Designing a minibinder against a Bacillus HTH cro/C1-type domain-containing protein

Target sequence: MKTTVGQNIKKFRKSFGLTQEQLSDRTGLSRGQIKNWEVDRHEPDLESLKVLASFFNTSTDALLNFENRKEDELLELLFNDVQRAYEELDGRQQSRFAKQLALYVKMLRDNKDVL

Starting binder: SFEEYIRIMREILRRFRRRLDENGSDEDRREFRRELAEAVREARRGGSSAVRAIGRFAFRMLFFFLFRRRR

All structures and binding changes here are computed predictions, not measurements.

1. Should I expect M9Y with G47I to leave predicted binding intact, or change it? Result: Change it, for the worse. Binder Met9, in helix 1, nestles among target Phe79, Leu101, Tyr104, Val105 and Leu108, while the binder's loop residue Gly47 only grazes the target. The variant cannot be placed reliably. A rigid tyrosine may not fit where flexible methionine does, or isoleucine may strain the loop. The starting binder remains the incumbent, the best design so far.

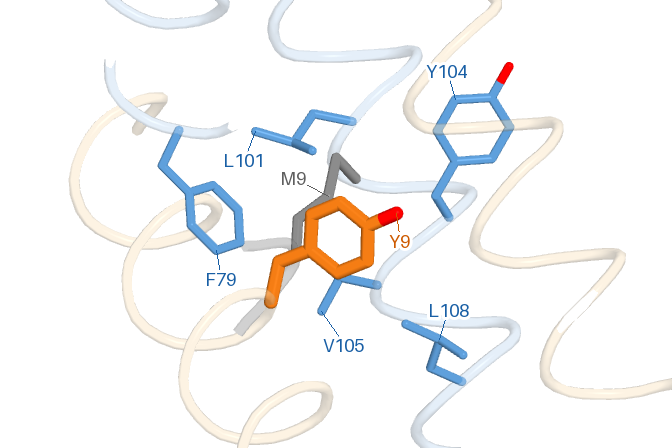
M9Y, with the old side chain gray, the new one orange, and target Phe79, Leu101, Tyr104, Val105 and Leu108 blue. Each close-up shows one of several predicted models, with close polar atoms joined by dashes; some don't hold up in repeat predictions, and the text doesn't count them.

2. Is predicted binding lower or higher after R33K and L66Y? Result: Neither; essentially the same. In helix 2, binder Lys33 still touches target Glu71 but lacks arginine's salt bridge. In helix 3, binder Tyr66 rests against target Val114, as leucine does. Both sites seem tolerant, but neither mutation is kept.

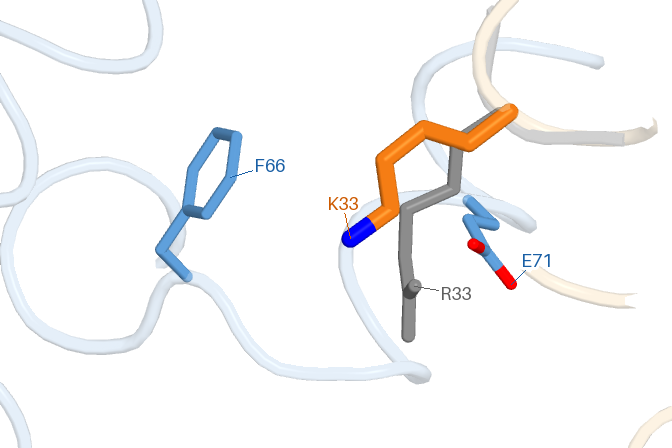
R33K beside target Phe66 and Glu71.

3. If we swap in E22W and A58N, does the modelled binder hold on any differently? Result: Yes, it loses much of its hold. Binder Ala58, in helix 3, meets target Leu108, whereas binder Glu22 has no lasting target contact. No dependable complex emerges, perhaps because polar asparagine suits a greasy spot poorly, though the tryptophan could also be responsible.

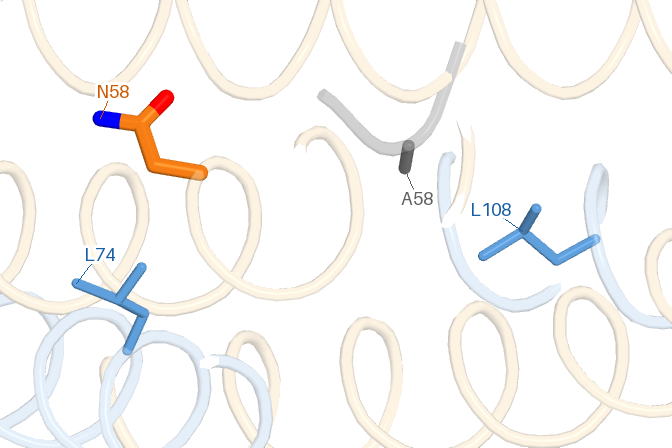
A58N with target Leu74 and Leu108.

4. Would I6M, L36Y, A43G and F59S help or hurt the predicted interaction? Result: Hurt. Three hydrophobic contacts change at once: binder Ile6 with target Phe79 and Leu101, binder Leu36 with target Leu74, Leu75 and Leu78, and binder Phe59 with target Tyr104 and Met107. Binder Ala43 is peripheral. The variant's placement is uncertain, and no single mutation can be blamed.

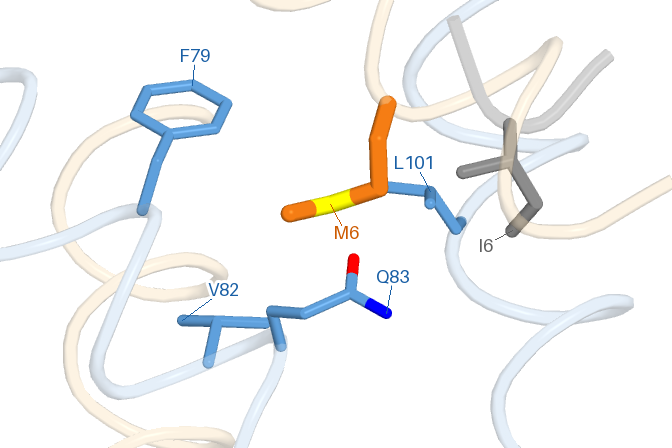
I6M among target Phe79, Val82, Gln83 and Leu101.

5. Is the variant with F2V, I8V, L13I and A53K worth synthesizing for tighter binding? Result: No, it is predicted to bind far worse. Binder Phe2 spans target Val82, Gln83, Tyr86, Phe97 and Leu101. Binder Ile8 and Leu13 add packing along helix 1, while Ala53 makes no consistent contact. Smaller valines may leave gaps, but there is no trustworthy new structure to confirm this.

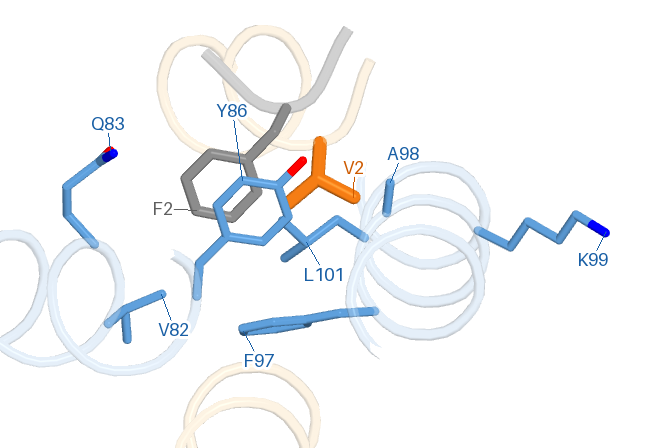
F2V among target Val82, Gln83, Tyr86, Phe97 and Leu101.

6. Should I expect E22L with A58G to preserve computed binding, or change it? Result: Change it, greatly for the worse. Glycine removes the binder methyl group that meets target Leu108 and may loosen helix 3; no clear docking results. Together with variant 3, this suggests that alanine fits closely, although both variants also replace binder Glu22.

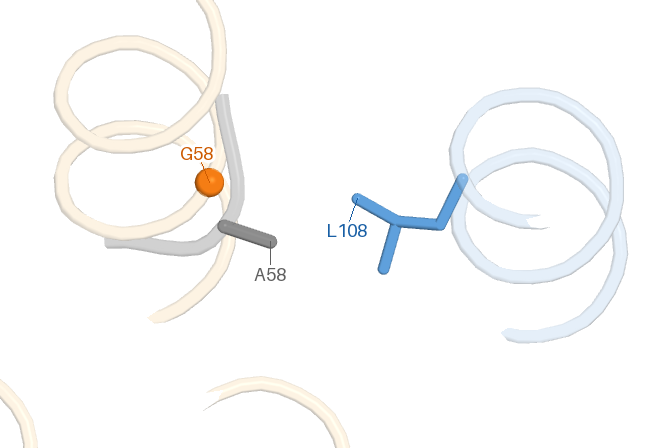
A58G next to target Leu108.

7. Is predicted binding lower or higher after Y5V, F16L, D21V and G47F? Result: Lower. Binder Tyr5 covers target Leu101, Ala102 and Val105, and binder Phe16 reaches target Leu108 and Leu115. The other two sites merely skim the target. Losing both rings could thin the packing of helix 1, though the variant's own contacts are unresolved.

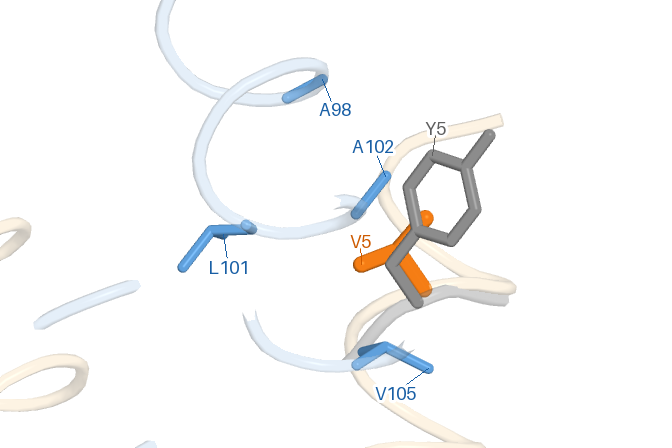
Y5V facing target Ala98, Leu101, Ala102 and Val105.

8. If we swap in Y5R and R69L, does the modelled grip change? Result: Yes, it weakens. Binder Arg5 keeps tyrosine's partners and adds a hydrogen bond to the backbone of target Ala98, while binder Leu69 gives up arginine's contact with target Val114. That loss, or the cost of placing a charge on a hydrophobic patch, may outweigh the new bond.

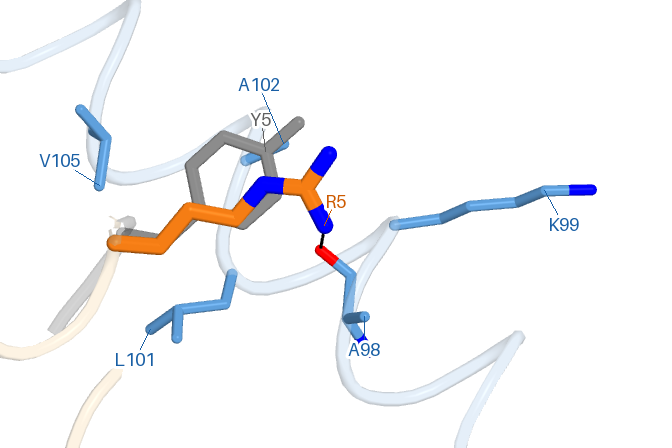
Y5R with target Ala98, Leu101, Ala102 and Val105.

9. Would R10L, L36F, F65Y and R69Y help or hurt the computed interaction? Result: Hurt, badly. Leucine cannot reproduce the salt bridge from binder Arg10 to target Glu76, and binder Phe36 may crowd the target's leucine patch. The tyrosines replace binder residues that meet target Leu115 and Val114. Without a credible bound arrangement, these explanations remain tentative.

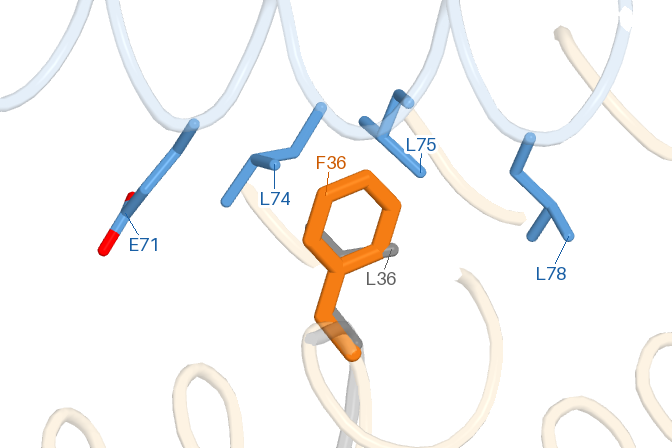
L36F against target Glu71, Leu74, Leu75 and Leu78.

10. Is the variant with R17W and A58W worth making for tighter binding? Result: No, it is expected to bind worse. Binder Arg17 touches target Glu71 and forms a salt bridge with target Asp72, which tryptophan cannot do. Binder Trp58 may also be too bulky beside target Leu108. The variant finds no convincing position, and either mutation could be the cause.

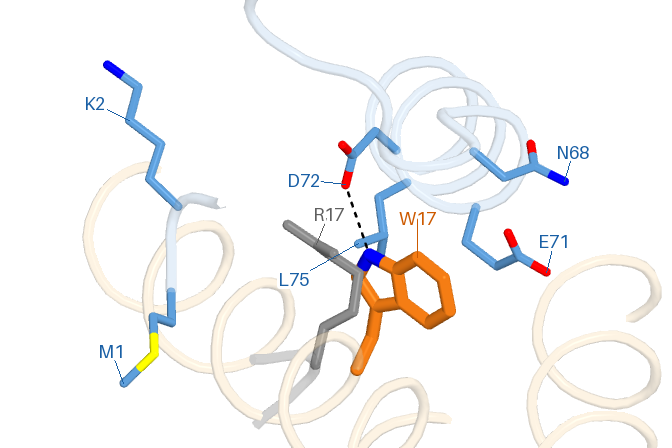
R17W near target Asn68, Glu71, Asp72 and Leu75.

11. Should I expect A43G with R44A to leave predicted binding intact, or change it? Result: Leave it intact. Binder Gly43 stays at the fringe of the interface. The salt bridge from binder Arg44 to target Asp81 gives way to a hydrogen bond from the binder's backbone, so this charge pair appears dispensable. The starting binder is still the incumbent.

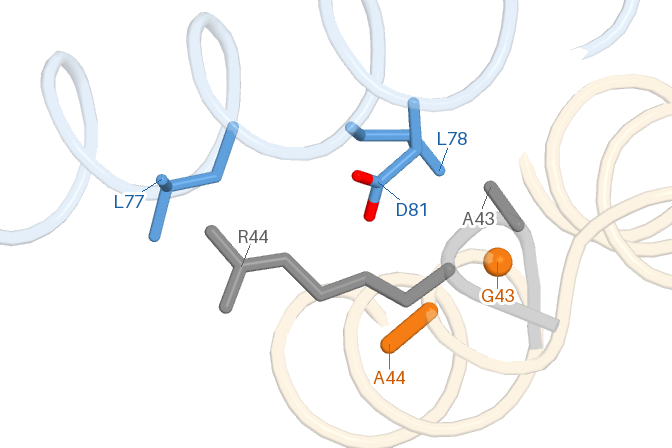
R44A and A43G beside target Leu77, Leu78 and Asp81.

12. Is computed binding lower or higher after F2D, I8L, R14E and F63Y? Result: Far lower. Binder Asp2 brings a charge to phenylalanine's largely hydrophobic site, and binder Glu14 replaces a salt bridge to target Glu76 with likely repulsion. These look more disruptive than the two conservative mutations, but no reliable complex is available to check.

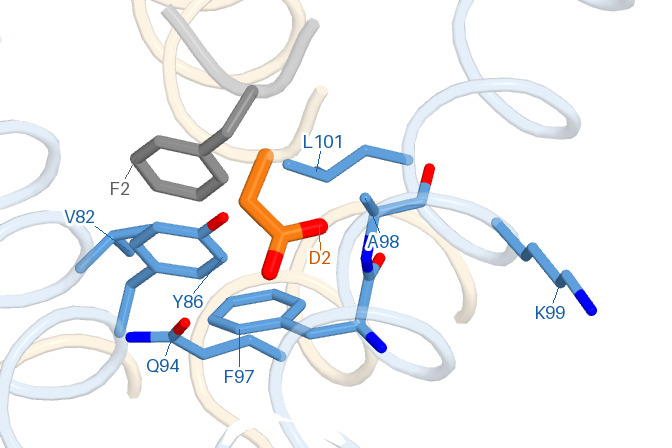
F2D among target Val82, Tyr86, Phe97 and Leu101.

13. If we swap in I6M, I12T, F16M and M61A, does the modelled binder hold on any differently? Result: Yes, it holds on better. Binder Met6 retains target Phe79 and Leu101 and also reaches Val82, plausibly because its chain is longer and unbranched. Binder Thr12 still meets target Leu108, binder Met16 keeps target Leu115 but releases Leu108, and binder position 61 stays off the interface. Credit cannot be assigned, and I6M also appears in the weaker variant 4. All four mutations enter the new incumbent.

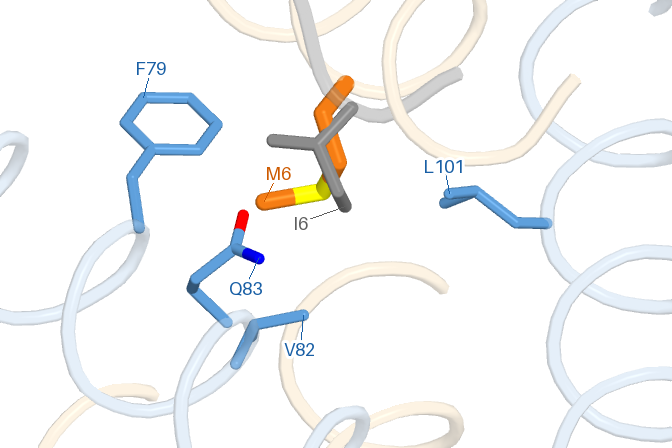
I6M with target Phe79, Val82, Gln83 and Leu101.

14. Would D21L and L36V help or hurt the predicted interaction? Result: Hurt. Binder Leu21 touches target Asn68 without aspartate's hydrogen bond. Binder Val36 keeps target Leu74 and Leu75 but no longer reaches Glu71 or Leu78. Binder Phe57 picks up target Leu75 and Leu78, apparently without making up the difference.

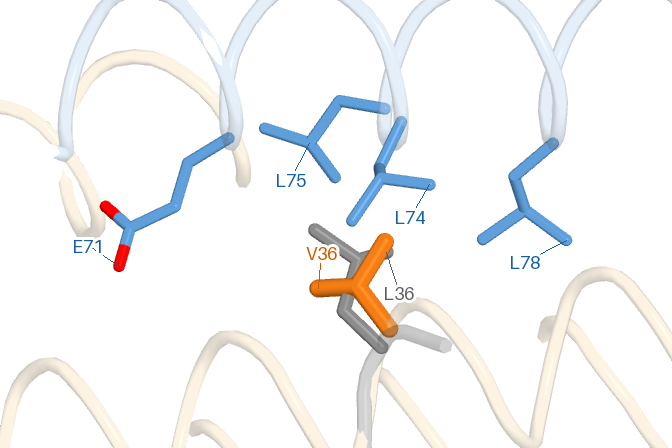
L36V facing target Glu71, Leu74, Leu75 and Leu78.

15. Is the variant with R10K and R29N worth synthesizing for tighter binding? Result: No, it is predicted to bind worse. Binder Lys10 preserves both the salt bridge to target Glu76 and the contact with target Phe79, and binder position 29 loses only a glancing touch on target Glu71. The local contacts explain little, though it may matter that binder Ala50 and Ala58 part from target Phe97 and Leu108, respectively.

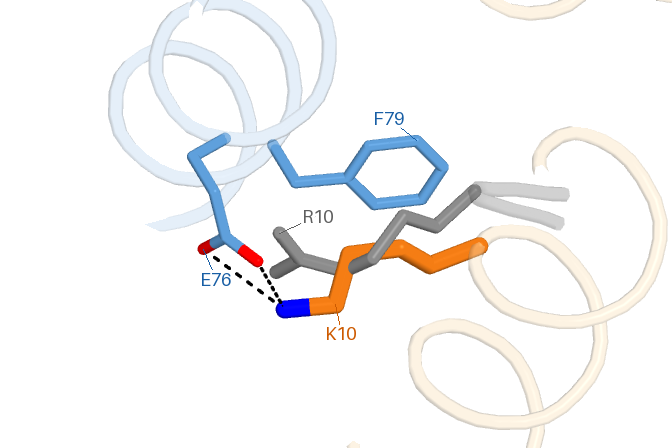
R10K beside target Glu76 and Phe79.

16. Should I expect A37E with L66I to preserve modelled binding, or change it? Result: Change it, for the better. In helix 2, binder Glu37 reaches target Leu74, which alanine does not, presumably using the nonpolar stem of its side chain. Binder Ile66 only brushes target Asn111 and Val114, whereas leucine rests against the latter. Elsewhere, binder Val51 gains target Leu101 and binder Met9 loses target Phe79. Either mutation could drive the improvement, and both join the incumbent.

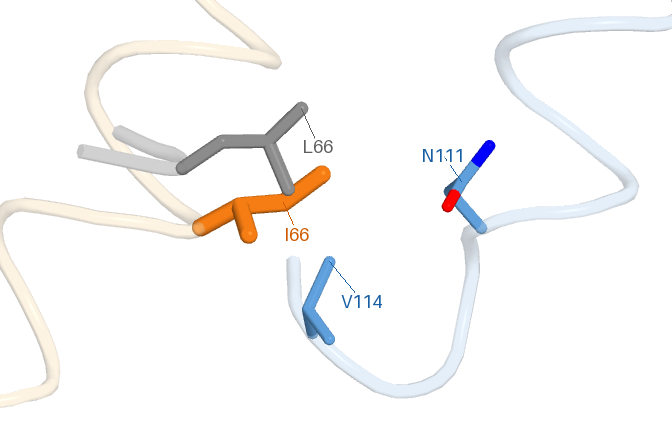
L66I near target Asn111 and Val114.

17. Is predicted binding lower or higher after D21A and F63L? Result: Higher. In the incumbent, binder Asp21 now only grazes target Thr3, and alanine is just as marginal beside target Met1 and Asn68. Binder position 63 has no stable target contact before or after. Binder Leu36 regains target Leu78, but contacts at the mutated sites do not explain the gain. Both mutations are kept.

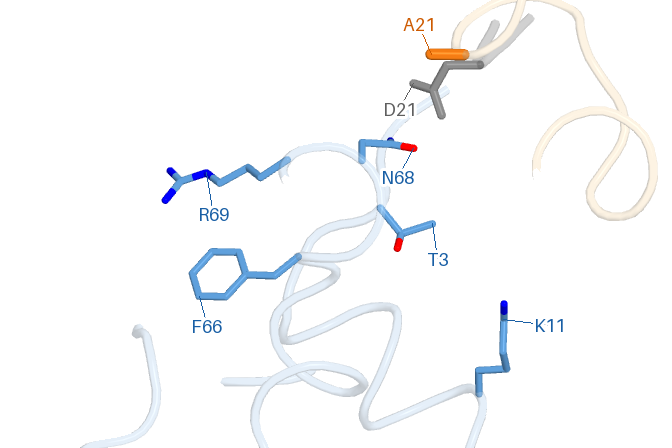
D21A with target Thr3, Lys11, Phe66, Asn68 and Arg69.

The best design overall is variant 17, which carries I6M, I12T, F16M, D21A, A37E, M61A, F63L and L66I. Its complex is modelled with confidence, and it is predicted to bind far better than the starting binder.

Final binder: SFEEYMRIMRETLRRMRRRLAENGSDEDRREFRRELEEAVREARRGGSSAVRAIGRFAFRALLFFIFRRRR

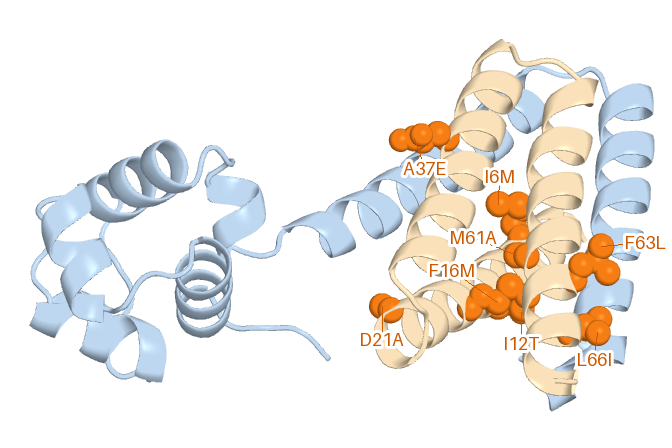
The whole final complex, with the target pale blue, the binder pale orange, and side chains that differ from the start as orange spheres.

What does this target want from a binder? The predictions favor broad hydrophobic coverage of its helices, from target Leu74 to Tyr86 and from Phe97 to Leu108. On binder helix 1, that means aromatic Phe2 and Tyr5 and flexible Met6 and Met9. Helix 2 supplies medium-sized Leu36 for the target's leucine patch, flanked by binder Glu37 and Val40. Helix 3 adds nonpolar Ala50, Val51, Ile54, Phe59 and Leu62, with small Ala58 facing target Leu108.

Beside this core, the favored design pairs binder Arg14 and Arg17 with target Glu76 and Asp72, and keeps binder Arg10 against target Phe79. The salt bridges from binder positions 33 and 44 seem more negotiable.

The predictions argue against removing the rings at binder positions 2 and 5, putting tyrosine at 9, resizing Leu36 or Ala58, or replacing the arginines at 10, 14 and 17. Because every variant combines mutations, each of these single-position preferences remains an inference.